# Reshaping a Nanobody Interface on a MarR-Family Regulator

The target is a MarR family EPS-associated transcriptional regulator from Burkholderiales; proteins of this family typically bind DNA. The binder is a nanobody, numbered here sequentially along its chain rather than by an antibody scheme.

Target sequence: MATEDTDSARALEALRLLAARPEVSQRELSRALGLSLGKTHYVLHALLDRGLVKVRNFKRSDRKMAYAYVLTPAGLRQKLRLTRAFLSRKEAEYQVLRNTIAMLRNELDAPRQ

Starting nanobody sequence: QVQLVESVGGLVQPGDSLRLSCAASGPFSRIFSMAWFRQVPGKEREFVSHIFIGDNTGYADSVEGRFTISRDSAKRTVYLQMNTLAPEDTAAYYCAAAVLLDRLVSSPETYDSWGQGTLVTVSS

Folding the sequences together gives this model.
């Protein structure tokens, strides 16, 4: 249903963002996703709980400990699966839109007579 | 609103082992990270170890190889196994928890909730 598609799109966007910006903070992720901190927290927890993402720590040159997000092999597979599904859906939507535009242009170019 | 309760510390001899625990209560479904810090009077709190909900762990150089952090995910309890204790490990040990995960896990400012601390004394 629409909620499931919305959740899948949100999950894909989060996976793409974490893959591209492994050192993103929860606040930065909230802004990039356009979600509240609470919803961002929920999304991130879900990805961690499902084993699609994990946190990896590292030591900075000042010996302070920091972290980054890493997609697991399962997370990468899910990202690819969702990417294919989303692309296929968007290509279908594009074709429908192209056909609609062509029909409207033909109506406008049709002889009045 | 998260409350943290550390186990009782102790007095031990050099070379001994001691296990501390820290239980989180309250609205703990949101805890991302728990950590141990220690403090000697007159000095700043020193990072000891941390653990994320995904069981990723990290240690300060001074304790790596001797201390092990772990957790019971079902109970939201974190343990610190301290082996090969030395007089330099004498300190008040504090448990800490973070709900919002900042990038810097070794800084006390990252943590929202703190225990009251428990004293570990290693005789010289």

The structures were modelled, and binding effects were predicted by scoring those modelled interfaces; nothing was measured.

In the starting model, the nanobody sat across target helices and strands. From CDR1, Phe32 packed on target Leu48. In CDR2, Phe52 lay against Val55 and Tyr67, Ile53 against His45 and Leu48, and Asn56 hydrogen-bonded with Asn57. In CDR3, Arg103 paired with Glu23, Leu104 packed on Arg60 and Lys64, and Val105 and Ser106 met Met65. Asp61 and Glu64, from the framework, formed salt bridges with Lys59.

Each round tested one or two mutations on the parent, meaning the best-ranked design so far.

## Round 1: Phe52 to Tyr and Gly58 to His

This pair was predicted to be harmful, and the parent stayed as it was. Phe52 had packed on target Val55 and Tyr67, while Gly58 only grazed Asn57 and Met65. The model placed neither new side chain with confidence. Added polarity at 52 or added bulk at 58 may have been unwelcome, but the pair cannot say which.

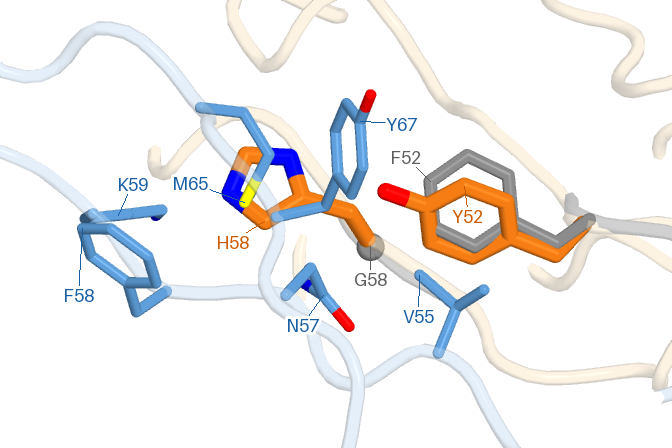
Phe52 to Tyr and Gly58 to His, laid onto the earlier pose near target Val55, Asn57 and Tyr67, with old side chains gray, new ones orange and target residues blue. In every panel, a dashed line is a polar contact in that particular model; the text counts only contacts that most of the models share.

## Round 2: Gly54 to Asp and Arg103 to Lys

The double mutant was expected to be a stronger binder, so both mutations were carried forward. Gly54, in CDR2, had no steady contact; Asp54's side chain hydrogen-bonded to the backbone of target Val55. In CDR3, Arg103 had bridged to Glu23, whereas Lys103 bridged to Glu28 and packed on Ser25. The new Asp54 bond probably helped, though the two effects were not separated.

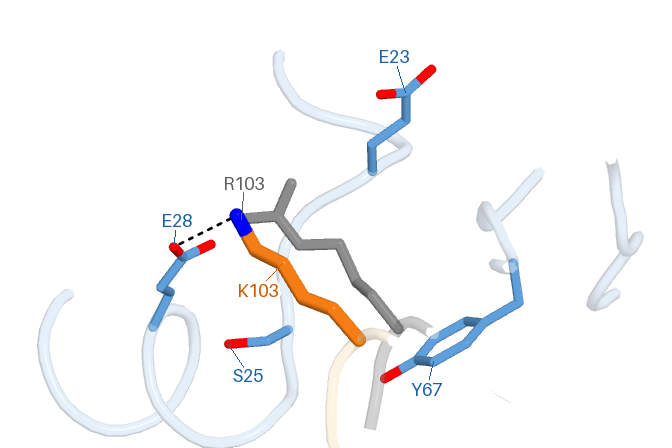
Arg103 to Lys, shown with target Glu23, Ser25, Glu28 and Tyr67.

## Round 3: Ser33 to Asn and Leu104 to Glu

By the model, this version was more likely to bind, and Asn33 and Glu104 joined the parent. Position 33, in CDR1, had no steady target contact before or after. Glu104, in CDR3, packed on the same residues as Leu104 had: Arg60, Lys64 and Ala66. A negative charge plausibly suits the two basic residues there, but the contributions of the two mutations remain unresolved.

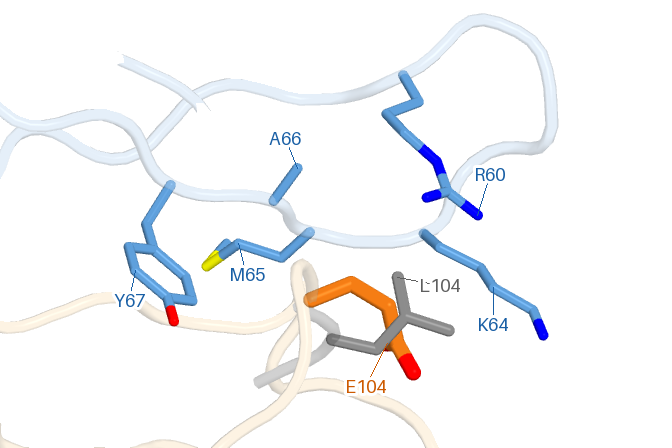
Leu104 to Glu, shown beside target Arg60, Lys64 and Ala66.

## Round 4: Asp54 to Glu and Leu101 to Thr

This combination ranked lower, and neither mutation was kept. Glu54 lost the hydrogen bond to Val55's backbone, despite carrying the same charge as Asp54. Thr101 gave up Leu101's contacts with Tyr67 but hydrogen-bonded with Ser25 and Arg27. Phe52 also lost its packing on Tyr67. The longer acid at 54 may have fitted less well, though Thr101 could equally have contributed.

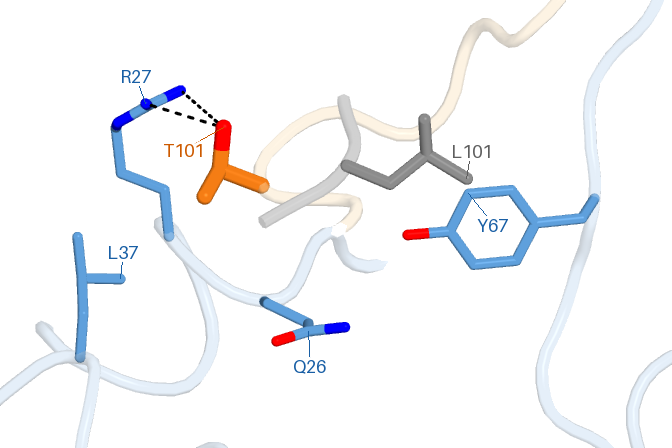
Leu101 to Thr, shown with target Gln26, Arg27, Leu37 and Tyr67.

## Round 5: Phe52 to Leu

Tested alone, this mutation was predicted to be severely harmful, leaving the parent unchanged. Phe52 packed on target Val55 and Tyr67; Leu52 had no reliable placement in the model. Leucine is greasy but lacks an aromatic ring, which may be what this spot needs beside Tyr67.

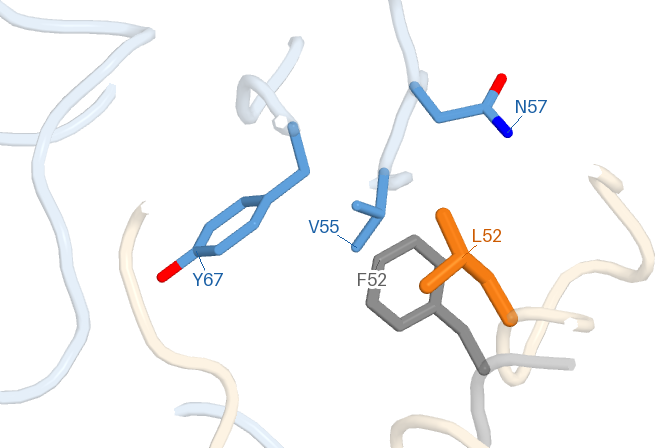
Phe52 to Leu, shown with target Val55, Asn57 and Tyr67.

## Round 6: Glu104 to His

The histidine variant was expected to be a weaker binder, and Glu104 stayed in the parent. Glu104 had packed on Arg60, Lys64 and Ala66, but His104 kept only Arg60. Lys103 gained contacts with Glu23, and Ser29 gained a backbone hydrogen bond to His45, without rescuing the prediction. Loss of the negative charge near two basic residues is a likely reason.

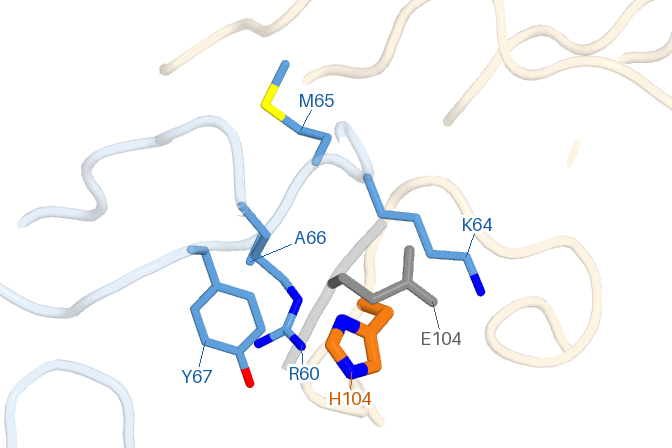
Glu104 to His, shown with target Arg60, Lys64 and Ala66.

## Round 7: Phe52 to Tyr and Leu100 to Met

Together these mutations were much less likely to bind, by the model, and both were dropped. Tyr52 still packed on Val55 and gained a hydrogen bond to Asn57, but lost Tyr67. In CDR3, Leu100 had packed on Gln26, while Met100 packed on Arg27. The added polar bond apparently did not make up for the disturbed packing, though the pair hides each mutation's share.

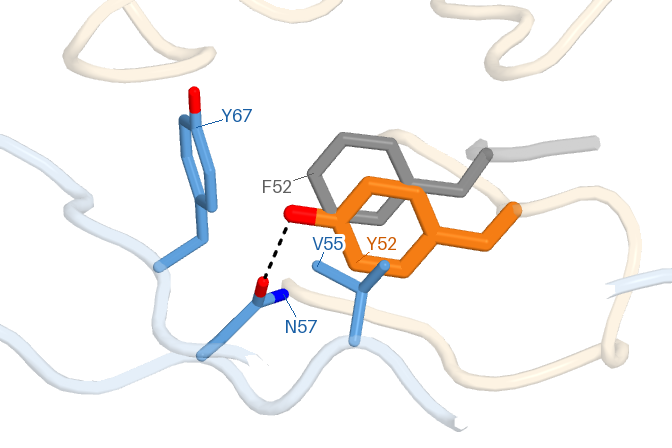
Phe52 to Tyr, shown with target Val55, Asn57 and Tyr67.

## Round 8: Asp102 to Ile

This CDR3 mutation ranked far lower than the parent, which kept Asp102. The backbone of Asp102 hydrogen-bonded to Tyr67; Ile102 merely brushed that residue. Neighboring Leu101 also exchanged its backbone bond to Tyr67 for one to Gln26. Weakened anchoring at Tyr67 may account for part of the drop.

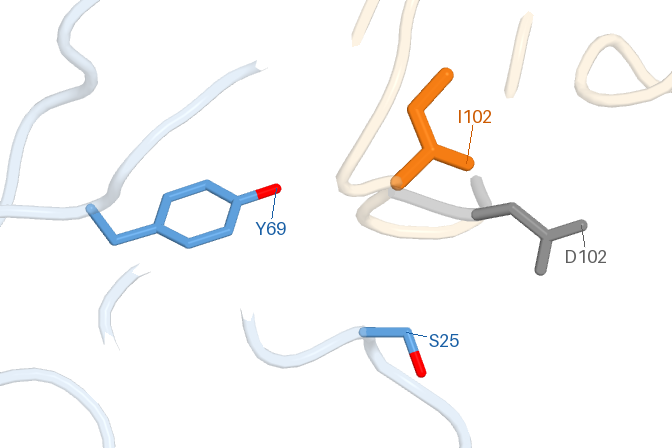
Asp102 to Ile, shown with target Ser25 and Tyr69.

## Round 9: Gly58 to Tyr and Val99 to Ser

A large loss of binding was predicted for this pair, so the parent did not change. Gly58 made only slight contact with Asn57 and Met65, and Val99, in CDR3, with Gln26 and His41. Neither replacement was placed confidently. A bulky ring at 58 and a polar group at 99 are both plausible problems, but the test does not separate them.

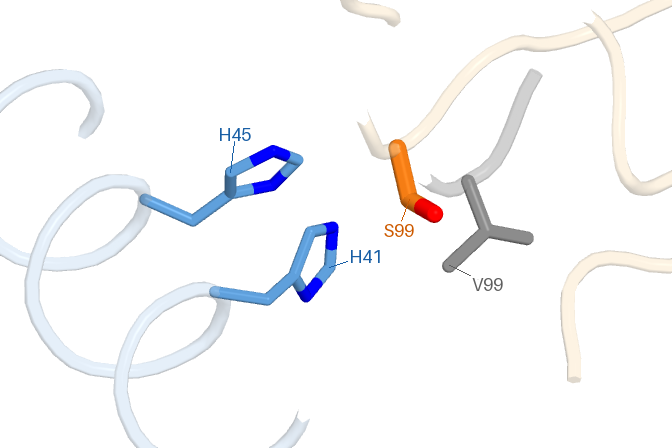
Val99 to Ser, shown with target His41 and His45.

## Round 10: Phe52 to Ile

Isoleucine at this position was predicted to be harmful, and Phe52 remained. Ile52 held on to Tyr67 but lost the packing on Val55. Its smaller, non-aromatic side chain probably covered less of the patch than phenylalanine did.

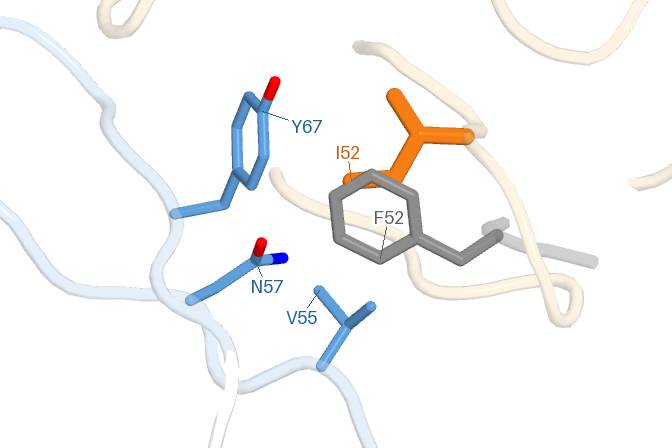
Phe52 to Ile, shown with target Val55, Asn57 and Tyr67.

## Round 11: Phe32 to Ile and Lys103 to His

This pair was predicted to be essentially neutral, and the parent was retained. In the current parent, Phe32 packed on target His41, Leu44, His45 and Leu48; Ile32 kept only the two histidines. His103 replaced Lys103's salt bridge to Glu28 with hydrogen bonds to Glu28 and the backbone of Glu23. Losses and gains may have balanced, with a greasy side chain preserved at 32.

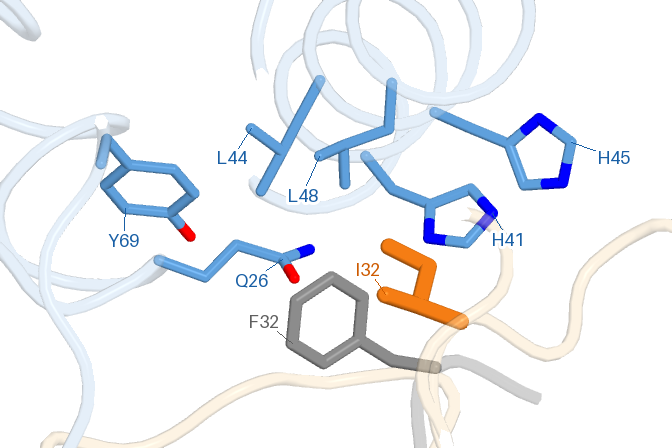
Phe32 to Ile, shown with target His41, Leu44, His45 and Leu48.

## Round 12: Asp102 to Phe

This version was expected to be a much stronger binder, and Phe102 entered the parent. Its backbone kept the hydrogen bond to Tyr67. Leu101, however, lost its contacts with Tyr67 and gained a backbone bond to Gln26. An aromatic side chain may suit this site, since greasy Ile102 had fared badly, but the listed contacts do not explain so large a gain.

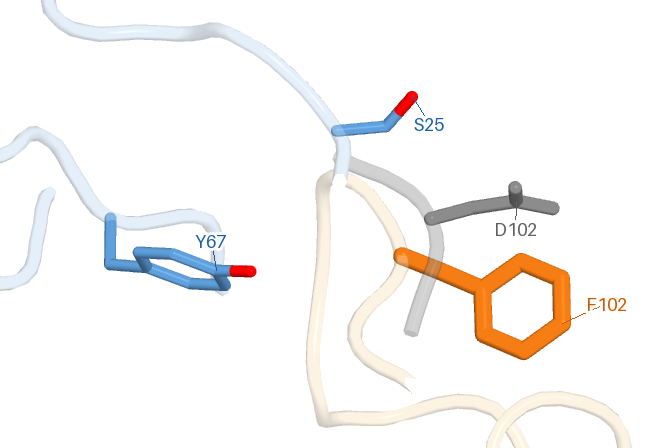
Asp102 to Phe, shown with target Ser25 and Tyr67.

## Round 13: Phe32 to Tyr and Ser106 to Lys

The double mutant ranked far lower, and neither mutation was adopted. Phe32 had packed among His41, Leu44, His45 and Leu48. Ser106, in CDR3, had hydrogen-bonded to Met65's backbone and packed on Met65. Both new side chains lacked a confident placement. A hydroxyl in the greasy patch or a bulky charge at 106 could be to blame; this pair cannot decide.

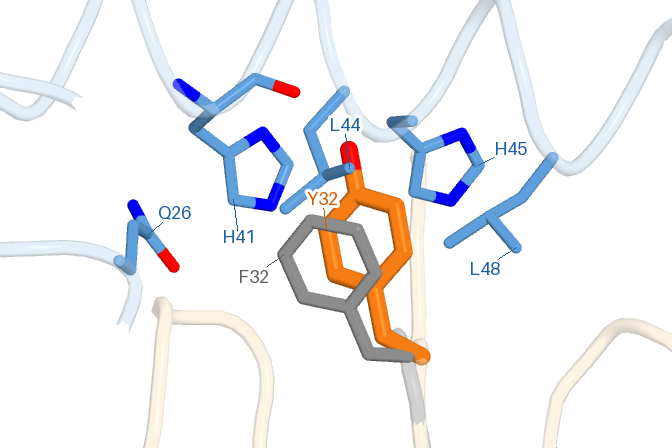
Phe32 to Tyr, laid onto the earlier pose beside target His41, Leu44, His45 and Leu48.

## Round 14: Arg30 to Leu

Leucine here was predicted to be harmful, so Arg30 stayed. This CDR1 residue packed on His41 and made a backbone hydrogen bond to it. Leu30 still packed on His41, and on Tyr42 too, but the backbone bond was gone. That lost bond may explain the lower rank better than any lack of packing.

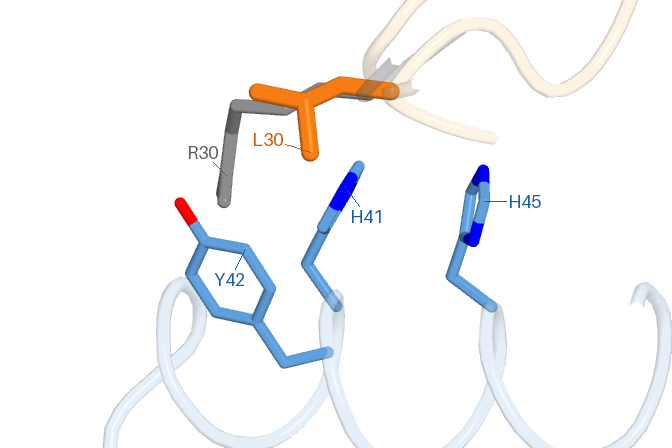
Arg30 to Leu, shown with target His41, Tyr42 and His45.

## Round 15: Leu101 to Arg and Lys103 to Arg

With both arginines, the design was much less likely to bind, by the model, and the parent stood. Leu101 had made backbone hydrogen bonds with Gln26, while Lys103 had bridged to Glu28 and packed on Ser25. Neither arginine was placed confidently. Extra positive charge at 101, near target Arg27, may have been unfavorable, but the mutations were not tested apart.

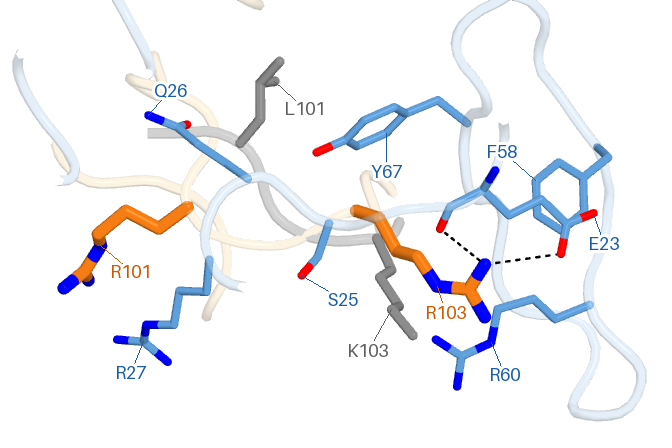
Leu101 to Arg and Lys103 to Arg, shown with target Glu23, Ser25, Gln26 and Arg27.

## Round 16: Tyr59 to Phe

Removing this CDR2 hydroxyl was predicted to be harmless, with no real change in rank, and the parent kept Tyr59. Both side chains came only marginally near Met65. The hydroxyl therefore seems to contribute little at this edge of the interface.

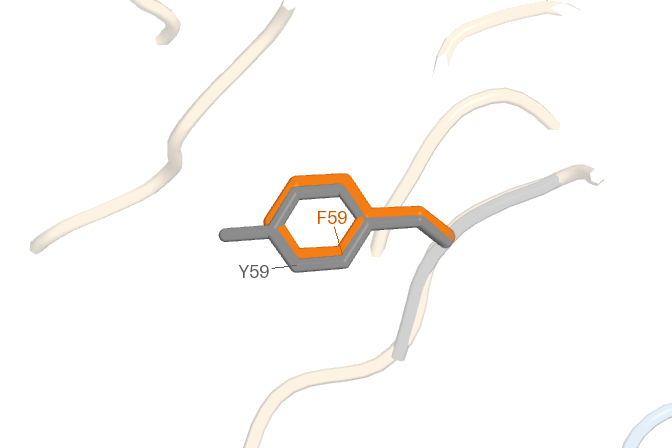
Tyr59 to Phe, at a spot where no target residue is close enough to be drawn.

## Round 17: Asn56 to Phe and Gly58 to Gln

These CDR2 mutations were expected to give a far weaker binder, and both were rejected. Asn56 had packed on Val55 and hydrogen-bonded to Asn57, while Gly58 had only light contacts. The model found no dependable position for either replacement. Phenylalanine cannot replace asparagine's side-chain hydrogen bonding, a likely cost, though Gln58 may also have hurt.

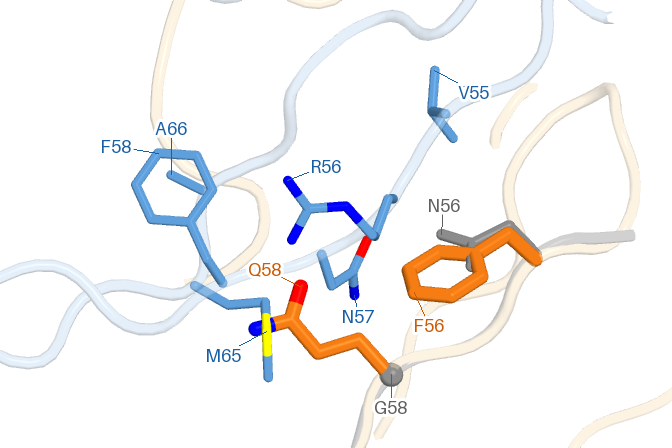
Asn56 to Phe and Gly58 to Gln, laid onto the earlier pose near target Val55, Asn57 and Met65.

## Round 18: Phe32 to Tyr

On its own, this mutation was predicted to be strongly harmful, and Phe32 was kept. Phe32 packed on His41, Leu44, His45 and Leu48, whereas Tyr32 had no confident placement. The two side chains differ by one hydroxyl, so its polarity probably clashed with this largely greasy setting.

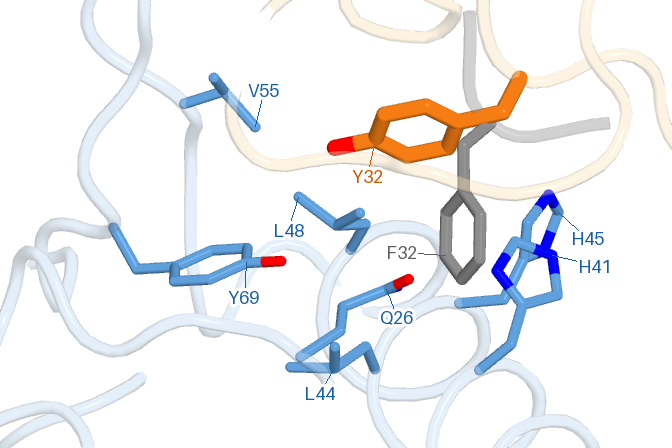
Phe32 to Tyr, shown with target His41, Leu44, His45 and Leu48.

## The final design

The best design was the parent set in the Asp102 to Phe round. It carries Ser33 to Asn, Gly54 to Asp, Asp102 to Phe, Arg103 to Lys and Leu104 to Glu, and is predicted to bind far better than the starting nanobody.

Final nanobody sequence: QVQLVESVGGLVQPGDSLRLSCAASGPFSRIFNMAWFRQVPGKEREFVSHIFIDDNTGYADSVEGRFTISRDSAKRTVYLQMNTLAPEDTAAYYCAAAVLLFKEVSSPETYDSWGQGTLVTVSS

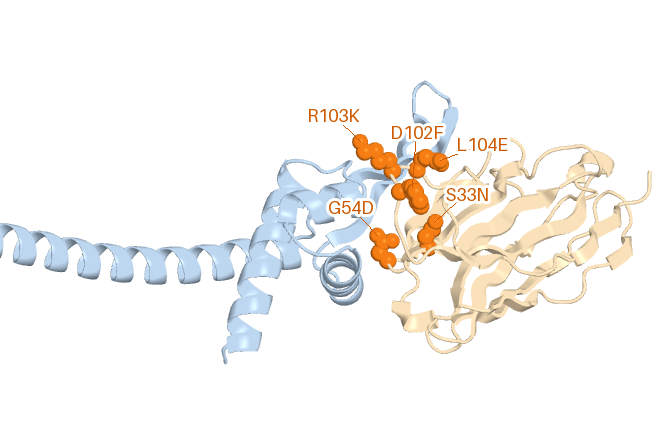
The whole final complex, with the target pale blue, the binder pale orange and the side chains that differ from the start shown as orange spheres.

## What this target wants from a binder

The predictions favor a greasy CDR1 residue at 32, against target His41, Leu44, His45 and Leu48. Phenylalanine served well, tyrosine alone did badly, and isoleucine was tolerated alongside a second mutation. Arg30 is preferred over leucine.

In CDR2, they favor phenylalanine at 52, against Val55 and Tyr67. Leucine and isoleucine each ranked lower alone; tyrosine did so only in pairs. Asn56 and Asp54 supply polar contacts around Val55 and Asn57, though evidence for both comes from paired mutations. Glycine at 58 looks safest: His, Tyr and Gln all appeared in losing pairs.

In CDR3, phenylalanine is strongly favored at 102, where isoleucine failed and aspartate ranked well below it. An acid at 104 suits basic Arg60 and Lys64, and histidine there was worse. A basic residue at 103 can meet acidic Glu23 or Glu28, although the best choice was never isolated. Leu101 is best left alone for now, since threonine and arginine each came with losing partners. Lysine at 106 remains unresolved, because its partner, Tyr32, was harmful by itself.

Above all, the predictions warn against adding polarity at 32, trimming the aromatic ring at 52, or giving up the negative charge at 104.